Designing a minibinder against HypA

How do you cover a greasy patch that has negative charges at its edges? That is the problem this site poses on the hydrogenase maturation factor HypA, from Streptomycetaceae. Its helices expose leucine, phenylalanine, valine and alanines, with glutamates on either side. A binder has to shield the nonpolar surface while leaving those carboxylates either water or a polar partner. All the structures and binding effects here are predicted by a model, and none should be taken as an experimental result.

The target sequence: MHELSIATAVVDEVRPLAGADVVRSVTLRIGELAAVVPEALEFAFAVAAEGTALAGAELRIDTVEGRARCDGCGREGPTGMPPVLWCEACARPLVLLSGRELEIVRLVTAPGPGPVPAAPAASDKERSPTRR

The starting binder, 93 residues long: NPPLSVRKIPEGLEIDFNGKKLRLSERNGFSEEDLERLYHHISFLAYVVSRLDVSEEEAREIFSEIEEMVREGRSAEEISRKIKDFILAVENR

Modelled complex:
């Protein structure tokens, strides 16, 4: 149960990518073996995004099936939940092919009211003749 | 039947803790934005409390604290922060 920690990490990763734009949606690719409850992560994301450019953004979750292969017999198939990672025929562990993903795969943004340009910090106060 | 739940109602929000109801609305000074913030925080709290590693005593304590904070007129931000702190403490043990 680490949905808030995951959501916080996602927000922290997205904020610099979005810059001054507001974030409309974030799409994650999450393996089923990550043991994340999608509805809980959606609530955690809303909590973590509060007070940031991601506030109100939609979180979309694409779940990836856990799959594994035996390097002995070449049999490949779903791991199930809880995962079965043992090949009885060859008496050896299976090799995990998918199911542990945690990736940001899509970010949709729109222009925001942010005052700071994406340019280097030295973009400076523009030498406004006044100070201001 | 979960020990803690929240739902949207026409007046705002209703929290249910083991049959005891607490309603949050504009009468408590909460704006629509405040109620949406509280809905998300309390929904996640309800999820956290439903896990076996939160005792009934702990759930009662956080519910009672929320109830008291609402009665005292505390802000949505303060209540949300209290909830978030509780959730983080549970996650870190």
């Amino acid at each position: 149960m680490h949905e808030l920690s995951i959501a916080t990490a996602v927000v922290d990763e997205v904020r610099p990518l979005a810059g001054a734009d507001v974030v409309r949606s974030v799409t994650l690719r999450i393996g089923e073996l990550a043991a994340v409850v999608p509805e809980a992560l959606e609530f955690a994301f809303a909590v973590a995004a509060e007070g940031t450019a991601l506030a109100g953004a939609e979180l979309r979750i694409d779940t990836v099936e856990g799959r594994a292969r035996c390097d002995g017999c070449g049999r490949e198939g779903p791991t199930g939940m809880p995962p079965v990672l043992w090949c009885e025929a060859c008496a050896r562990p299976l090799v995990l092919l998918s199911g542990r993903e945690l990736e940001i795969v899509r970010l949709v943004t729109a222009p925001g009211p942010g005052p700071v340009p994406a340019a280097p910090a030295a973009s400076d106060k523009e030498r406004s003749p006044t100070r201001r | 039947n979960p020990p803690l739940s929240v739902r949207k109602i026409p007046e705002g929000l209703e929290i249910d803790f083991n049959g005891k109801k607490l309603r949050l609305s504009e009468r408590n000074g909460f704006s629509e934005e405040d109620l949406e913030r509280l809905y998300h925080h309390i929904s996640f709290l309800a999820y956290v409390v439903s896990r076996l590693d939160v005792s009934e005593e702990e759930a009662r304590e956080i519910f009672s604290e929320i109830e008291e904070m609402v009665r005292e007129g505390r802000s949505a931000e303060e209540i949300s922060r209290k909830i978030k702190d509780f959730i983080l403490a549970v996650e870190n043990r």

The binder meets the site with its first and third helices. From the first, Phe44 lies among the target's Glu3, Leu4, Ala40, Phe43 and Ala44, flanked by the binder's His40, His41, Ser43 and Tyr47. The third helix reaches the target's Val47 and its N-terminal residues. Each candidate makes a change to the incumbent, the best design so far, and is compared with it.

1. Arg37Asn ranks worse than the starting design. Arg37, on the binder's first helix, lies against the target's Glu50 and forms a salt bridge with it. Asparagine is shorter and neutral, so it cannot make that ion pair. The model finds no convincing placement for this candidate, which leaves us without new contacts to inspect.

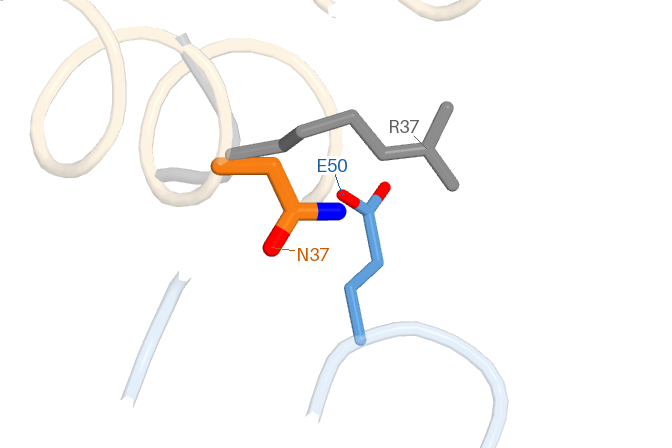
Arg37Asn overlaid on the incumbent's pose beside target Glu50, with the old side chain in gray, the new in orange and the target in blue. Only one of the repeated predictions is pictured each time, with dashes for its possible hydrogen bonds; only those that persist from model to model count as bonds in the text.

2. Ser43Val is predicted to weaken binding. The binder's small Ser43, also on the first helix, rests against the ring of the target's Phe43, and with valine the complex is no longer reliably placed. Valine is more hydrophobic, but it branches close to the backbone and may be too bulky for this spot.

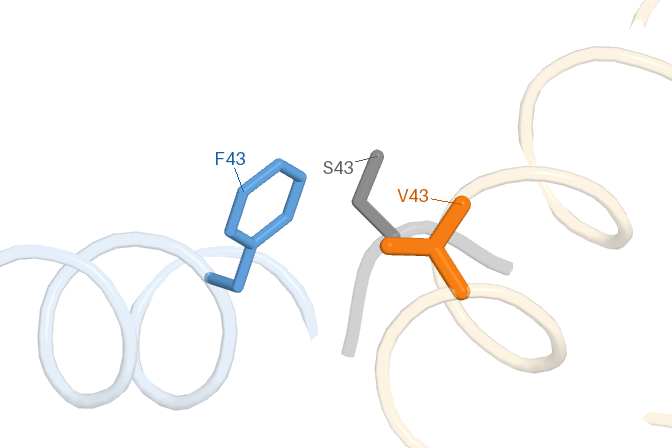
Ser43Val on the binder, next to the target's Phe43.

3. With His41Arg, computed binding goes down. In the incumbent, this first-helix histidine touches the target's Val47 and hydrogen-bonds to its Glu50. Arginine could in principle pair with that glutamate, yet no dependable bound arrangement emerges. A complementary charge apparently cannot stand in for the fit of the compact ring.

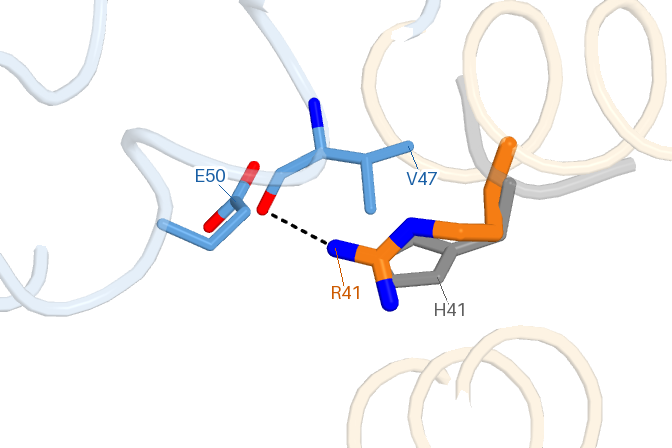
His41Arg, with target residues Val47 and Glu50.

4. His41Tyr ranks worse. Tyrosine keeps a ring and the ability to donate a hydrogen bond, but the model cannot settle on how this candidate sits. Its hydroxyl lies farther from the backbone than histidine's nitrogens, so it may be unable to meet the target's Glu50 while the ring covers Val47.

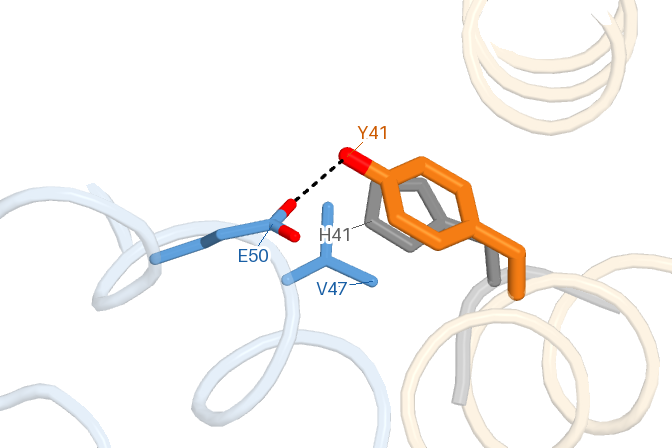
His41Tyr beside the target's Val47 and Glu50.

5. Leu88Met leaves computed binding about the same. Leu88, on the binder's third helix, leans on the target's Leu4. Methionine only grazes that residue, while the binder's Glu91 picks up contact with the target's Met1. Either nonpolar side chain seems acceptable, and with no advantage to the change, the incumbent keeps leucine.

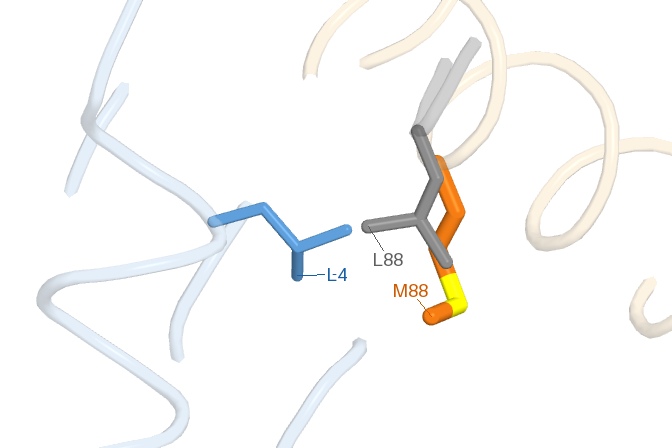
Leu88Met and the target's Leu4.

6. Arg37Leu is predicted to destabilize the complex. Leucine offers hydrocarbon, as the stem of arginine does, but has no charge for the target's Glu50. Losing the salt bridge may contribute, although this candidate's placement is too uncertain to separate charge from shape.

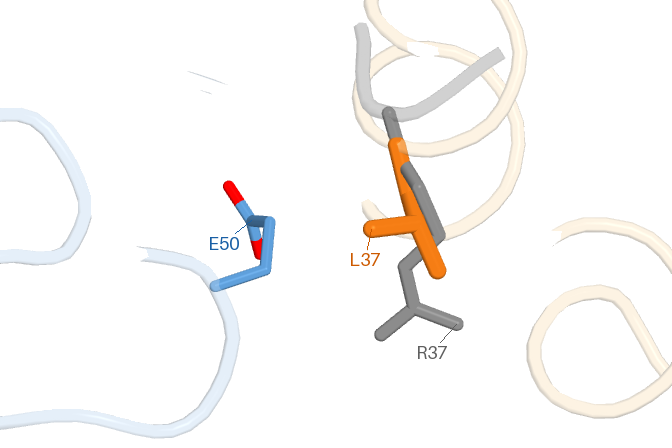
Arg37Leu near Glu50 of the target.

7. Tyr39Glu ranks about level with the incumbent. The binder's Tyr39, on the first helix, just brushes the target's Phe43, and glutamate makes no lasting contact. Elsewhere, binder Phe44 gains target Val47 but loses Glu3 and Ala40, binder Tyr47 loses its hydrogen bond to Glu3, and binder Glu91 gains Met1. These shifts may roughly cancel, and the change is not kept.

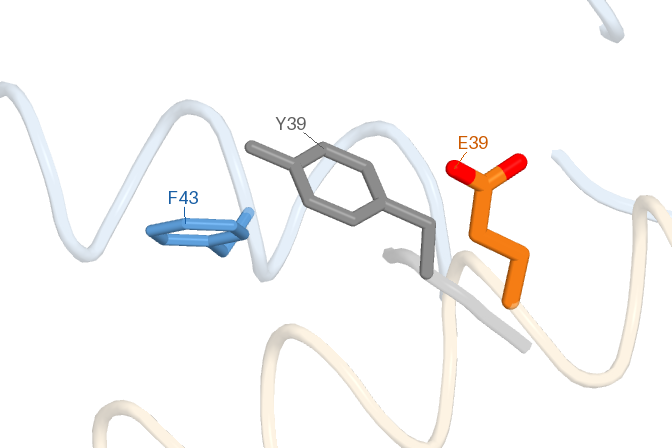
Tyr39Glu, shown with target Phe43.

8. The modelled interaction gets weaker with Tyr47Glu. This first-helix tyrosine spreads across the target's Met1, Glu3, Val37 and Ala40, and hydrogen-bonds to Glu3. The candidate has no well-defined bound position. A likely reason is that glutamate removes a broad aromatic surface and brings a negative charge toward one already there.

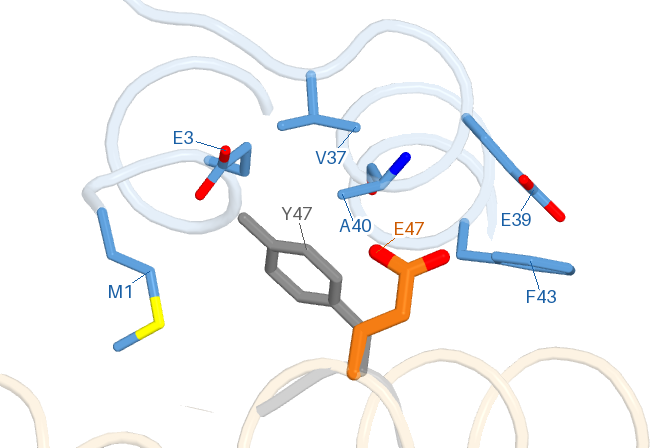
Tyr47Glu overlaid on the incumbent's pose, among target Met1, Glu3, Val37, Glu39, Ala40 and Phe43.

9. His41Ala is predicted to weaken binding. A methyl group cannot hydrogen-bond to the target's Glu50 and offers little to its Val47, and the model gives no trustworthy complex. Since a smaller residue fares worse here, as the larger ones do, histidine's particular combination of size and polarity appears to matter.

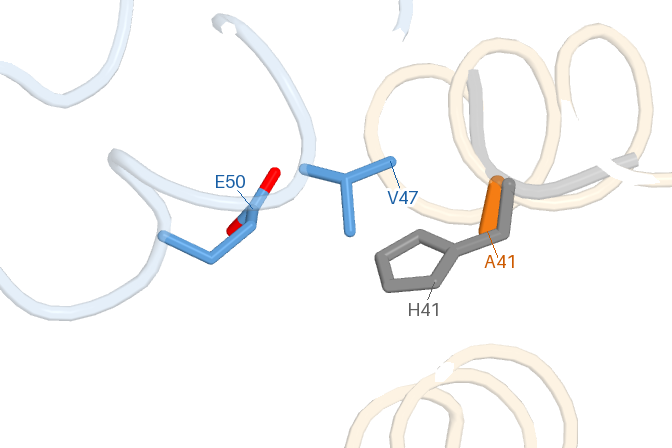
His41Ala opposite target Val47 and Glu50.

10. Arg37Ile makes little difference to predicted binding. Isoleucine gives up the salt bridge but stays against the target's Glu50, and the binder's His41 now nestles against that glutamate too. So the ion pair is dispensable in at least one arrangement, perhaps because packing compensates. The contacts do not explain why isoleucine manages this and leucine does not. Arginine stays.

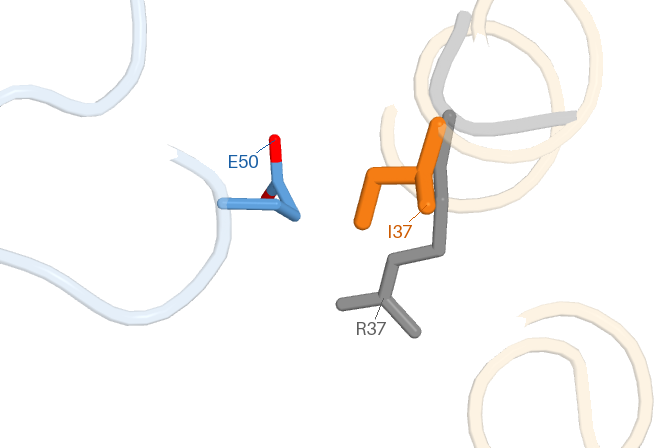
Arg37Ile alongside the target's Glu50.

11. Computed binding goes down with Glu91Pro. Near the end of the binder's third helix, Glu91 touches the target's His2 and Leu4, and hydrogen-bonds to Ser5 and the backbone of Glu3, Leu4 and Ser5, despite sitting close to Glu3's like charge. With proline, the binder's placement becomes uncertain. Its side chain cannot make those hydrogen bonds, and it may also distort the helix.

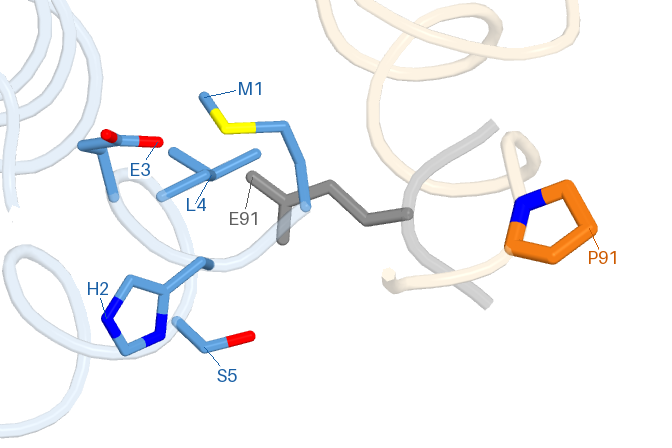
Glu91Pro with the target's N-terminal stretch, Met1 through Ser5.

12. His40Phe ranks worse. The binder's His40, on the first helix, lies over the target's Phe43 and Ala46. Phenylalanine looks like a chemical match for these nonpolar residues, yet the model cannot place the candidate with confidence. The somewhat larger ring may not fit the available space.

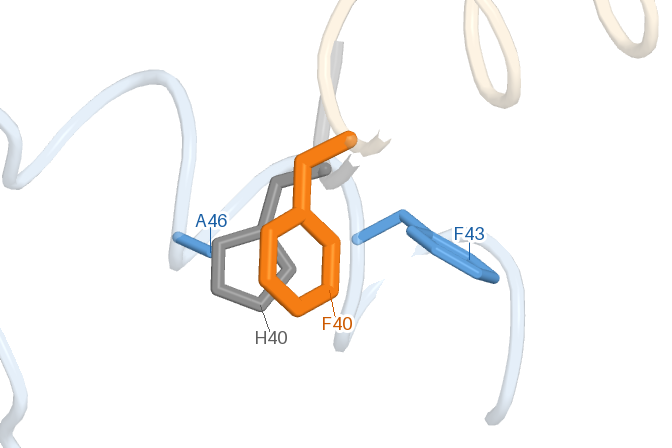
His40Phe next to target Phe43 and Ala46.

13. Arg37Tyr makes the modelled interaction weaker. A rigid, neutral ring replaces the flexible cation that pairs with the target's Glu50, and no clear binding arrangement results. Given that neutral isoleucine is tolerated, shape probably matters here alongside the lost charge.

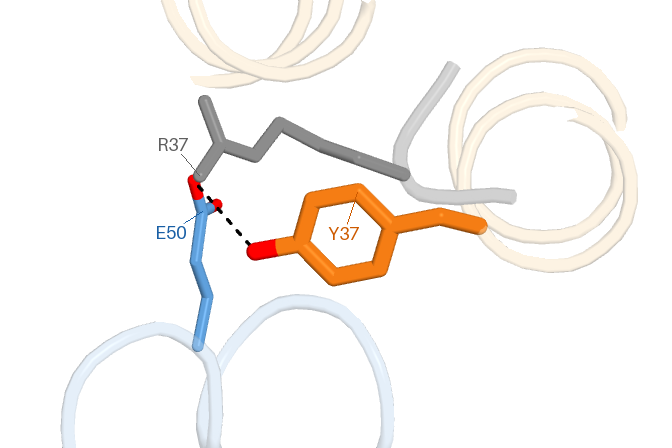
Arg37Tyr and target residue Glu50.

14. Lys84Val is predicted to destabilize the complex. Lys84 reaches from the binder's third helix to the target's Val47, a reminder that much of lysine is hydrocarbon. The candidate's contacts cannot be read reliably. Valine may be too short to span the gap, and it is also less at home in a helix.

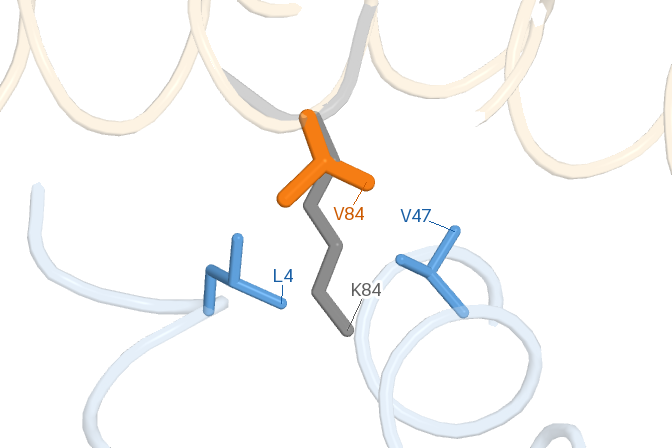
Lys84Val overlaid on the incumbent's pose, with target Leu4 and Val47.

15. His40Pro ranks far better, and this candidate becomes the incumbent. Proline touches the same target residues as histidine, Phe43 and Ala46, but its neighbours adjust. Binder Tyr39 settles against target Phe43, His41 against Glu50, and Phe44 against Val47. Meanwhile binder Arg37 keeps only its salt bridge to Glu50, Phe44 leaves Glu3, and Ile87 leaves Leu4. A compact nonpolar ring may let the helix seat more snugly, which would also fit the result with phenylalanine. Proline could be reshaping the backbone as well, and the contacts alone do not account for so large a gain.

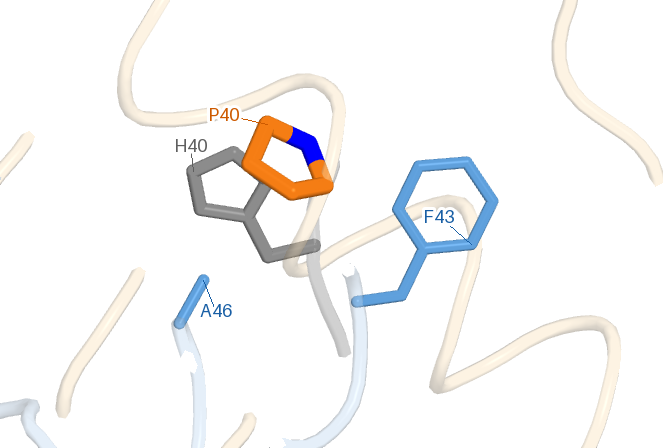
His40Pro, with the target's Phe43 and Ala46.

16. Arg37Pro ranks worse than the new incumbent. Proline touches the target's Glu50 but cannot form the salt bridge. Binder Tyr39 and Pro40 both come away from target Phe43, and binder Lys84 loses a hydrogen bond that it makes to the backbone of Glu50 in the incumbent. New contacts from binder Phe44, Leu88 and Glu91 to target Glu3, Leu4 and His2, respectively, apparently do not make up for this. Arg37 is retained.

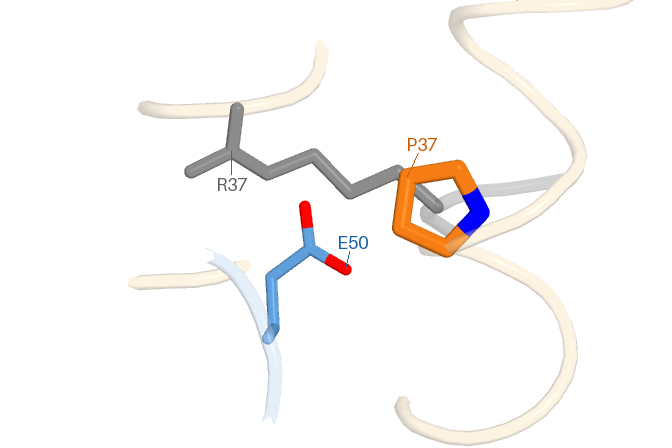
Arg37Pro near target Glu50, with the incumbent overlaid on the candidate's pose.

17. Glu91Asn is predicted to strengthen binding, and it is carried forward with Pro40. In the incumbent, the binder's Glu91 now hydrogen-bonds to the backbone of the target's Met1 and touches Met1 and Leu4. Asparagine keeps the hydrogen bond and the Leu4 contact, while binder Arg81 gains contact with target Glu50. A neutral amide plausibly does the polar job without bringing negative charge into the neighbourhood of the target's Glu3.

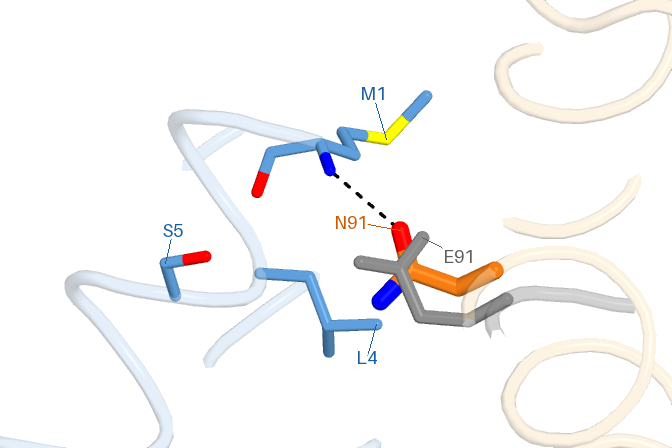
Glu91Asn beside target Met1, Leu4 and Ser5.

18. With Phe44Tyr, computed binding goes down sharply, and the incumbent stands. The binder's Phe44 is by now surrounded by the target's Met1, Leu4, Phe43, Ala44 and Val47. Tyrosine adds only a hydroxyl, yet the model no longer finds a credible complex. That group probably crowds the nonpolar pocket, or gives up water without finding a hydrogen-bond partner.

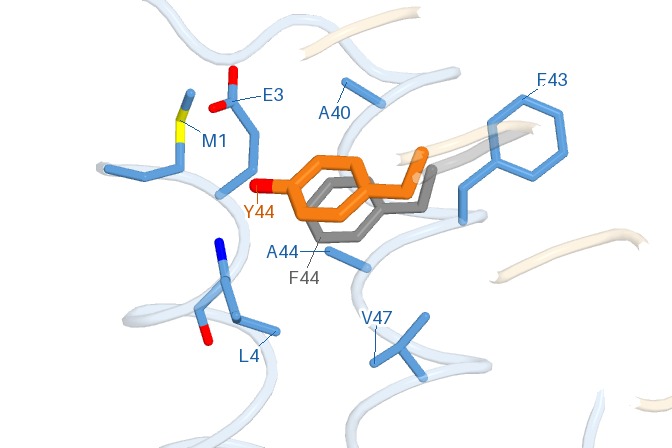
Phe44Tyr amid target Met1, Glu3, Leu4, Ala40, Phe43, Ala44 and Val47.

The best design overall carries His40Pro and Glu91Asn. It ranks far better than the start, and its interface is predicted with confidence.

Its sequence: NPPLSVRKIPEGLEIDFNGKKLRLSERNGFSEEDLERLYPHISFLAYVVSRLDVSEEEAREIFSEIEEMVREGRSAEEISRKIKDFILAVNNR

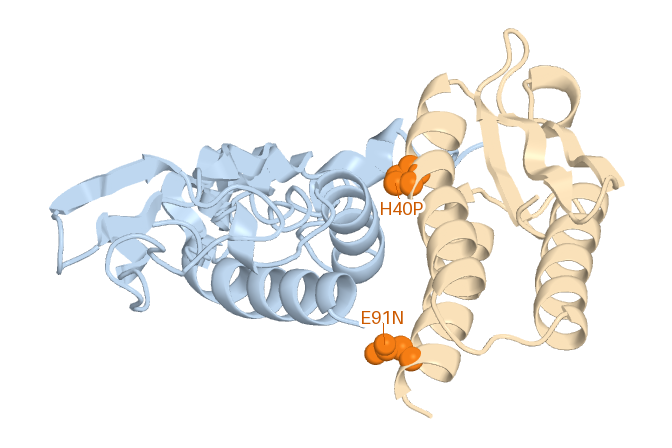
The whole final complex, with the target in pale blue, the binder in pale orange and the side chains from His40Pro and Glu91Asn as orange spheres.

So what does this target want from a binder? At the centre, the predictions favor Phe44 in the nonpolar pocket, with Tyr47 covering the adjoining surface and hydrogen-bonding to the target's Glu3. Against the target's Phe43 they favor compact residues, proline at binder position 40 and serine at 43. Around the target's Val47 and Glu50 they favor the binder's His41, the long Lys84 and Arg37, although isoleucine matches that arginine in the starting design. At the target's N-terminus, they prefer a neutral hydrogen-bonding side chain, the binder's Asn91. Binder positions 39 and 88 look more forgiving, on the limited evidence of one change each.

The predictions argue against a hydroxyl at binder position 44, an acid at 47, added bulk at 40 or 43, a short branched residue at 84, and every replacement tried for His41. Asparagine, leucine and tyrosine are disfavored at 37. And proline has to be judged position by position: it is strongly favored at 40, but predicted to weaken binding at 37 and 91.